# Fitting a minibinder to a sigma-24 subunit

A tryptophan sits at each end of a helical patch on the Frankiaceae RNA polymerase sigma-24 subunit (ECF subfamily), with phenylalanines between them and charged residues along the edges. That patch is the site for a 63-residue minibinder.

Target sequence: MPASLAVPSFEALFREHHGAVLRFAQRRLGDDEAAWDVVSETFLAAWRHRQRHPATPDELRAWLYGIAGNVVRNQRRAGIRRLRLEARIVGSGLATDPTALTDEDIADETVRRDTAWQALERLSPDDREILQLAGWEGLDLHGLSVALEVSAATAKVRLHRARRRLETALAEAASTPTGAEAPASPIFQEGS

Starting binder: MFEKFLEGLKDIESMNAEQVEKFKKAVEEYMEKNGDKDDDPEERVVAKVLLKILKMRLEELRQ

Predicted starting complex, target first:
């Protein structure tokens, strides 16, 4: 389909995609007010660069994730206090009220999250980002290439490398007594 | 309601500064009358984005 026929209006872009951008931000920031700020800045940047809109709907979503990633990083560099990031890998991005769980359920969930969080904390920001885009946002190699502004071949190499490093970090975390050690700080630190 | 405002953005490239200012004022007045936090947060974000776009367009027109 011709690119000119596939370009959405800004209204359609916002209506279709702002929810995804909100979830993207919630997964990384854990603060609803900050997450809505990311949505606002993301769509402002999308408007500013509207002449560069990708041709397909799948590419548009990946493109927006790339912009949102830049916004999240810029907010951290600007000294905006980063609220505690919750490592919710289960997908919804909402913090679960812990009072709704039994003590046993909470302990088991916490141990698994601490191990995964510890492993993610050991990764470089770039490795963590591509893993999150692939795992949390569900981008394939083409989507990763759009979001990260690299070739698909480069995205493939980086994703493979990041996965191997994650496997190593998980193996190291699993060799530590369960529940005895938690990360002292999350990977996403103030001031980055 | 914000559908009407978002639709107005289709014409922003053809608006002069006076028209953009009038559009911006209309969005601001709507938010003043309906800016209750109990409203949909999506509407608040849409209004915020619209106001920023309109401010940016005014700067472009005035250089």
């Amino acid at each position: 389909m011709p690119a000119s026929l596939a370009v959405p209006s800004f209204e359609a872009l916002f209506r279709e995609h702002h929810g995804a951008v909100l979830r993207f931000a919630q997964r990384r920031l854990g603060d609803d007010e900050a997450a809505w700020d990311v949505v606002s800045e993301t769509f402002l940047a999308a408007w500013r660069h509207r002449q560069r809109h990708p041709a397909t709907p799948d590419e548009l979503r990946a493109w927006l994730y790339g912009i949102a990633g830049n916004v999240v990083r810029n907010q951290r560099r600007a000294g905006i206090r980063r609220l505690r990031l919750e490592a919710r890998i289960v997908g919804s991005g909402l913090a679960t009220d812990p009072t709704a769980l039994t003590d046993e359920d909470i302990a088991d969930e916490t141990v698994r999250r601490d191990t995964a969080w510890q492993a993610l904390e050991r990764l470089s920001p770039d490795d963590r980002e591509i893993l999150q885009l692939a795992g949390w946002e569900g981008l394939d190699l083409h989507g990763l290439s759009v979001a990260l502004e690299v070739s698909a071949a480069t995205a493939k190499v980086r994703l493979h490398r990041a996965r191997r490093r994650l496997e190593t970090a998980l193996a190291e975390a699993a060799s530590t007594p369960t529940g005895a050690e938690a990360p002292a700080s999350p990977i996403f630190q103030e001031g980055s | 309601m914000f559908e009407k405002f978002l639709e107005g953005l289709k014409d922003i490239e053809s608006m002069n500064a006076e028209q953009v200012e009038k559009f911006k004022k209309a969005v601001e007045e709507y938010m003043e009358k309906n800016g209750d936090k109990d409203d949909d947060p999506e509407e608040r974000v849409v209004a915020k984005v619209l106001l920023k776009i309109l401010k940016m367009r005014l700067e472009e027109l005035r250089q």

The binder's third helix runs from the target's W36, past F14 and F10, to W47, with its first helix alongside. All structures here are computed, as is every verdict on whether binding rises, falls or holds. Each variant is built on, and compared with, the best so far: the working design.

## 1. K52N

Variant K52N matches the working design in predicted affinity. The binder's lysine forms a salt bridge with target E41 and rests against L44, while asparagine keeps only L44. The bridge appears dispensable at this stage, but K52 stays.

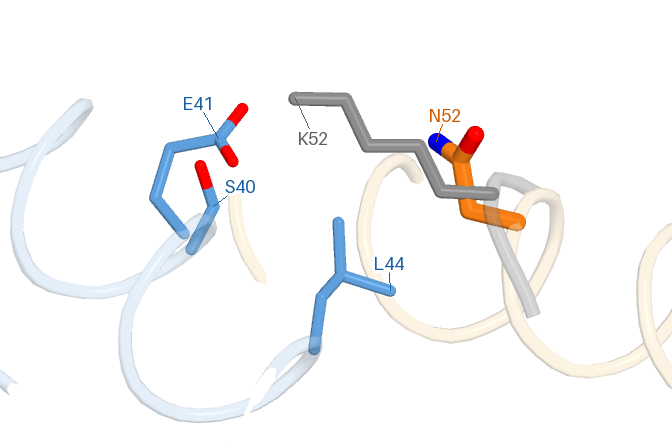
K52N near target S40, E41 and L44, with the old side chain gray, the new one orange and target residues blue. Dashes in these pictures mark polar contacts in a single prediction; the text counts only contacts that most of the models share.

## 2. E3R, P41E and E42P

For the E3R, P41E and E42P variant, predicted binding strength shrinks sharply, and no reliable bound structure emerges. Binder E3 originally sits near the like-charged target E11, P41 touches W36, and E42 hydrogen-bonds to H18. Proline cannot make that bond, but the blame could lie with any of these replacements.

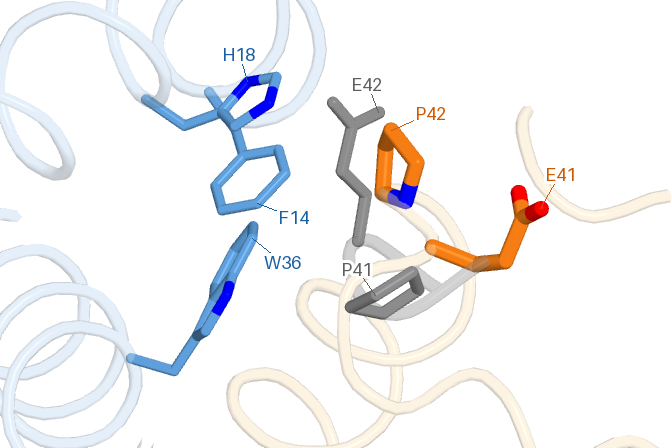
P41E and E42P near target F14, H18 and W36.

## 3. D11N, V46F and K48R

D11N, V46F and K48R together bring stronger predicted binding, and all are carried forward. Valine 46 reaches only target F14, whereas phenylalanine spans F10 and F14. Arginine 48 gives up lysine's salt bridge with target D37 and merely grazes D37 and S40. Binder position 11 has no lasting contact either way, and E42 loses its hydrogen bond to H18. Wider aromatic packing is a plausible, though unisolated, source of the gain.

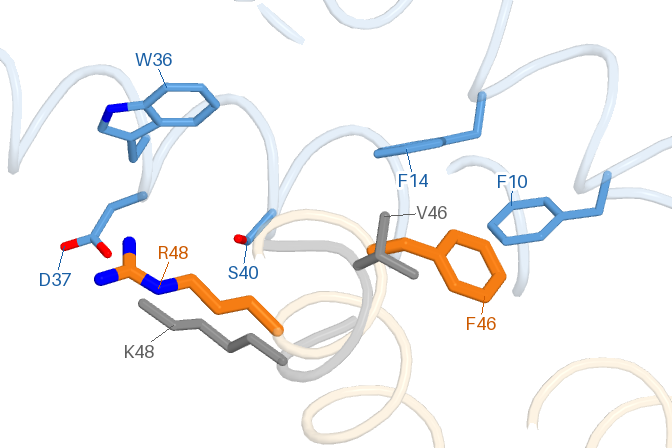
V46F and K48R near target F10, F14, W36, D37 and S40.

## 4. L9Y and I12R

Variant L9Y with I12R falls far below the working design in predicted affinity. Tyrosine 9 gains a hydrogen bond to target W47 but drops leucine's contact with V7. Arginine 12 abandons W47 and puts positive charge near target R50, whose salt bridge with binder E13 disappears. Binder I53 also loses F10. Repulsion may contribute, and the pair is discarded.

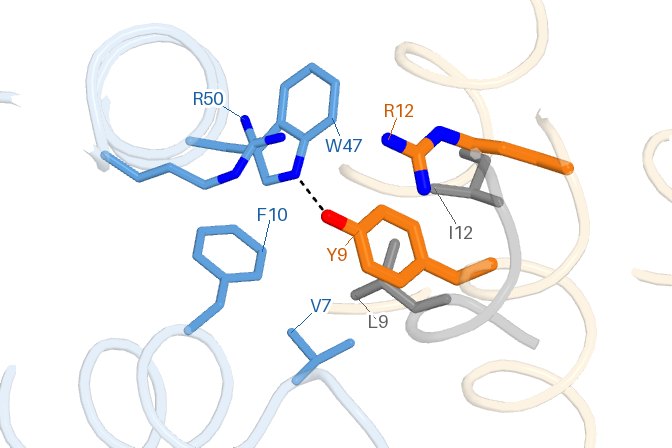
L9Y and I12R near target V7, F10, W47 and R50.

## 5. K10W

For K10W, the computed strength of binding drops steeply. Lysine lies against target V7, while tryptophan meets P8 and E11 instead. Binder E42 regains its hydrogen bond to H18, but L9 loses W47 and F46 loses F10. The bulky ring seems to unseat its neighbors, so K10 stays.

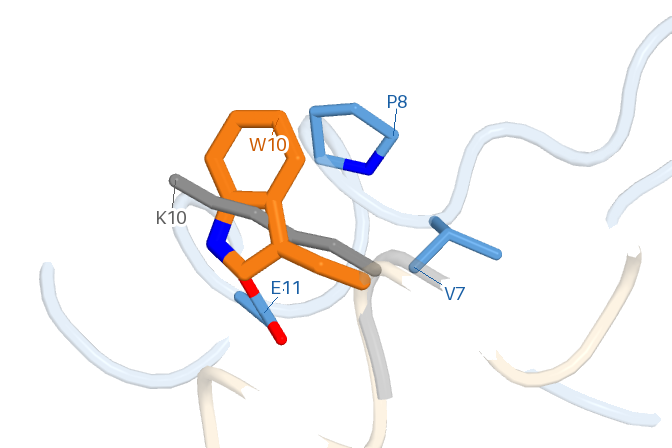
K10W near target V7, P8 and E11, with the old binder laid onto the new pose.

## 6. I53L

The predicted consequence of I53L is much weaker binding. Isoleucine touches target F10 and W47, while leucine keeps W47 but trades F10 for L44. The side chains are isomers, which suggests that shape matters here as well as hydrophobicity. I53 remains.

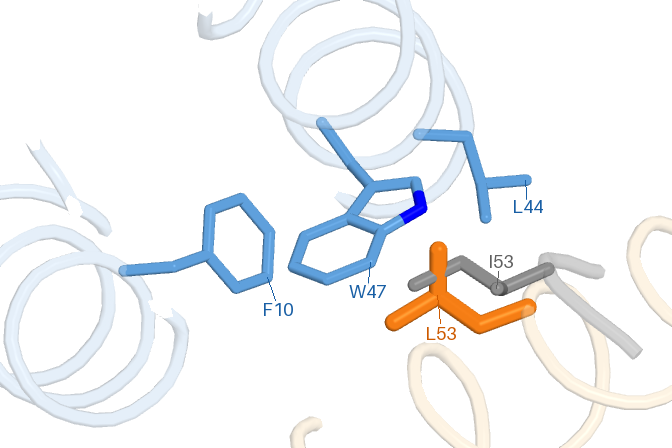
I53L near target F10, L44 and W47.

## 7. V45L

Variant V45L raises predicted affinity and becomes the working design. Leucine keeps valine's contacts with target F14 and W36 and extends to V39, while binder V49 picks up F14. The extra carbon probably fills this hydrophobic space more completely.

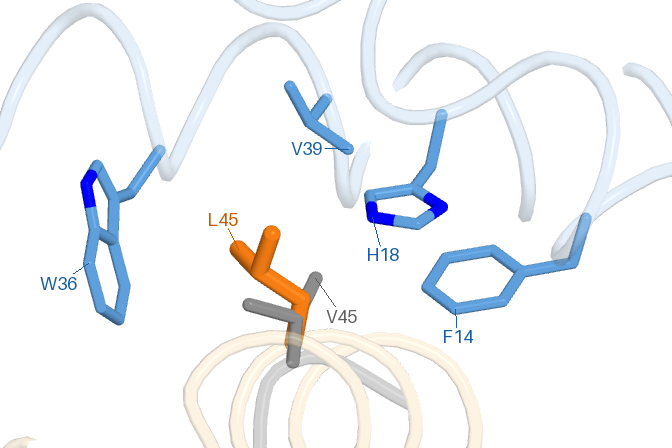
V45L near target F14, H18, W36 and V39.

## 8. I12T, E42D and V49F

With I12T, E42D and V49F, predicted binding weakens greatly, and the complex cannot be modelled with confidence. In the working design, I12 brushes target W47, E42 pairs with R15, and V49 nestles among F10, F14, S40 and F43. Phenylalanine may overcrowd that spot, though it is not tested alone. None is kept.

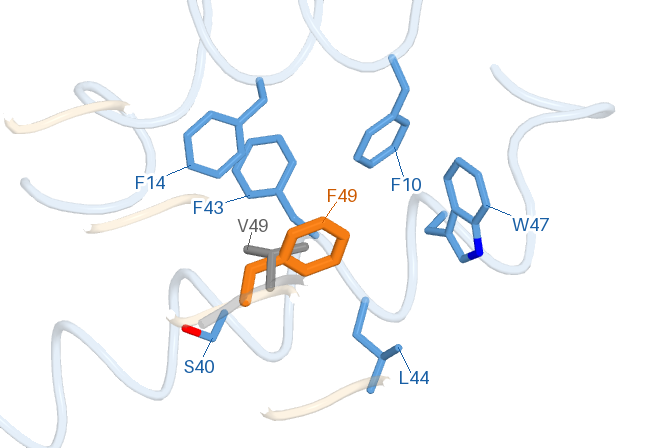
V49F near target F10, F14, S40, F43, L44 and W47.

## 9. E13Y, F46T and K52R

E13Y, F46T and K52R lead to far weaker predicted binding, with no trustworthy placement of the binder. Tyrosine lacks E13's charge for pairing with target R50, and threonine lacks the ring that covers F10 and F14. Arginine preserves the charge of K52, which by now bridges target D37 and E41. Their separate effects are unknown, and all are dropped.

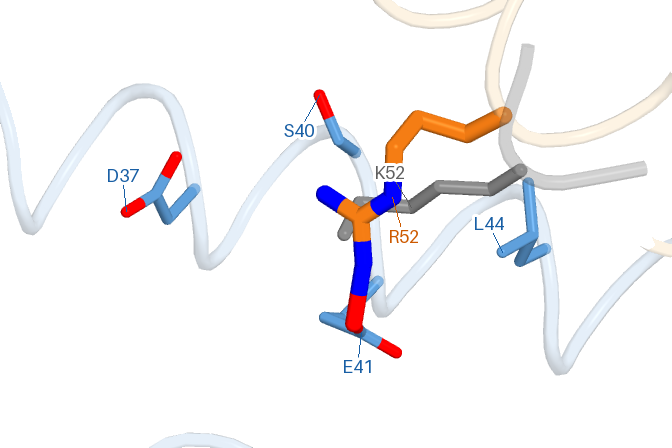
K52R near target D37, S40, E41 and L44.

## 10. P41I and R44K

Variant P41I with R44K increases predicted affinity, and both enter the working design. Binder P41 no longer has a steady contact, whereas isoleucine settles against target W36. Neither arginine nor lysine at binder position 44 consistently meets the target. The hydrophobic contact is the likelier explanation, but the pair is only tested together.

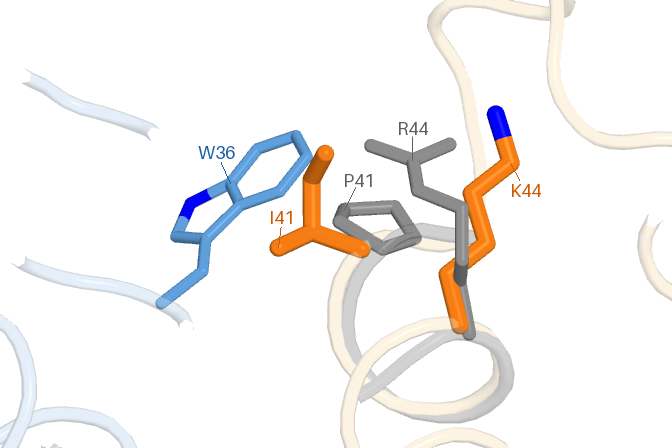
P41I and R44K near target W36.

## 11. Q19E, K37S and E42M

For Q19E, K37S and E42M, predicted binding strength holds about steady, leaving the working design unchanged. Binder positions 19 and 37 make no stable target contact before or after. Methionine 42 keeps glutamate's contacts with target F14 and H18, and leans on R15 in place of a salt bridge.

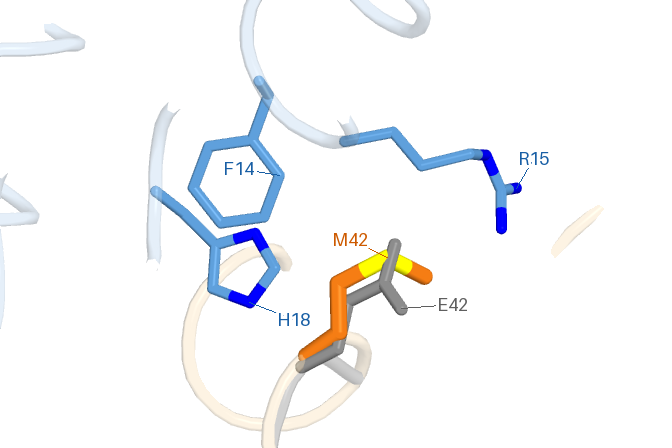
E42M near target F14, R15 and H18.

## 12. L45F, R48M and I53Y

The expected consequence of L45F, R48M and I53Y is a large loss of binding, and the binder's position becomes uncertain. Larger rings replace L45, fitted against target F14, W36 and V39, and I53, fitted against F10 and W47. Methionine cannot supply the salt bridge that binder R48 now makes with target E33. Crowding or lost charge could be responsible, and the set is rejected.

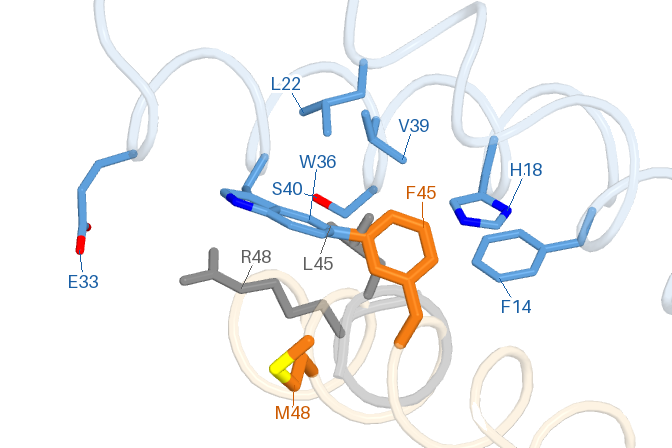
L45F and R48M near target F14, H18, L22, E33, W36, V39 and S40.

## 13. F46L and R48P

Variant F46L with R48P has much lower predicted affinity and is set aside. Leucine 46 keeps target F14 but loses F10. Proline 48 forfeits E33 and W36, just skimming S40, and may distort the helix. Binder F2, L6 and K52 find new contacts, but E42 loses its bridge to R15, L45 loses F14, and V49 loses F10.

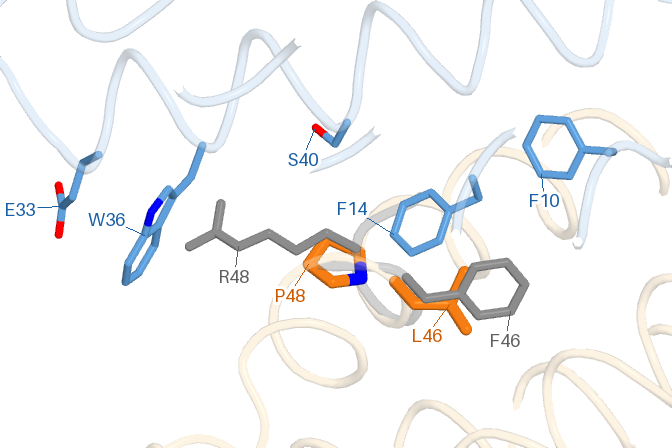
R48P and F46L near target F10, F14, E33, W36 and S40.

## 14. K10Q, R48K and K52Y

For K10Q, R48K and K52Y, modelled binding strength declines heavily. Glutamine 10 still touches target V7. Lysine 48 swaps E33 and W36 for a salt bridge with D37 and contact with S40. Tyrosine 52 keeps S40 and L44 but loses the bridges to D37 and E41. Poorer pairing with this acidic edge may contribute, and none is retained.

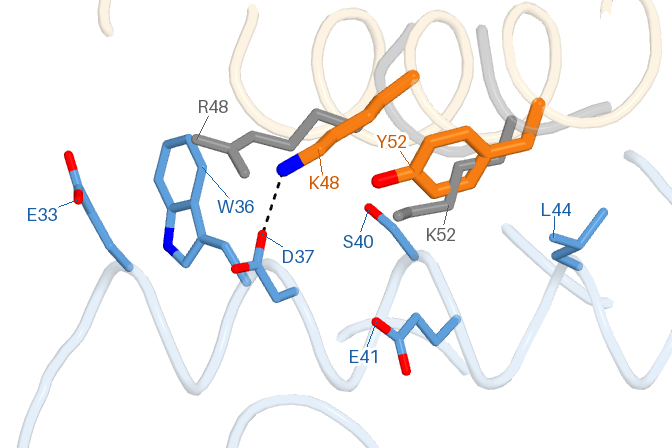
K52Y and R48K near target E33, W36, D37, S40, E41 and L44.

## 15. E42M

On its own, E42M leaves predicted binding essentially preserved. Methionine again lies against target F14, R15 and H18, and its packing may offset the missing salt bridge to R15. The working design keeps E42.

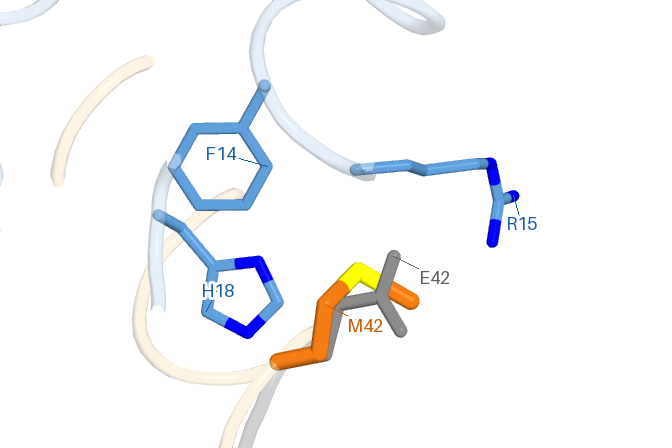
E42M near target F14, R15 and H18.

## What this target wants

The best design is variant 10, which carries D11N, P41I, R44K, V45L, V46F and K48R. Its interface is modelled with confidence, and its predicted binding is far stronger than the starting binder's.

Final binder: MFEKFLEGLKNIESMNAEQVEKFKKAVEEYMEKNGDKDDDIEEKLFARVLLKILKMRLEELRQ

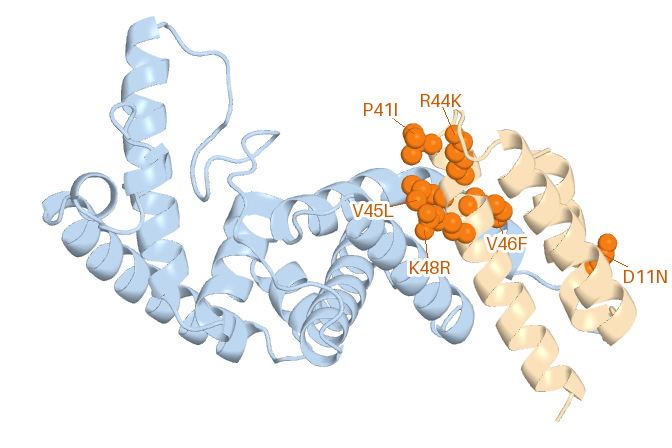
The final complex, with the target pale blue, the binder pale orange and side chains that differ from the start as orange spheres.

The predictions favor a closely fitted hydrophobic face on the binder's third helix: I41 against target W36, L45 reaching F14, W36 and V39, F46 across F10 and F14, a compact V49, and I53 touching F10 and W47. The clearest evidence is for leucine over valine at 45 and isoleucine over leucine at 53.

Around that core, the favored design sets binder R48 and K52 against the target's acidic E33, D37 and E41, and binder E13 against R50. Not every salt bridge seems essential: position 42 accepts methionine, and 52 accepts asparagine in the starting design.

The predictions argue against tryptophan at binder position 10. More tentatively, since these come from combined replacements, they discourage positive charge near target R50, proline at binder positions 42 or 48, smaller side chains at 46, and aromatic rings at 45, 49 or 53.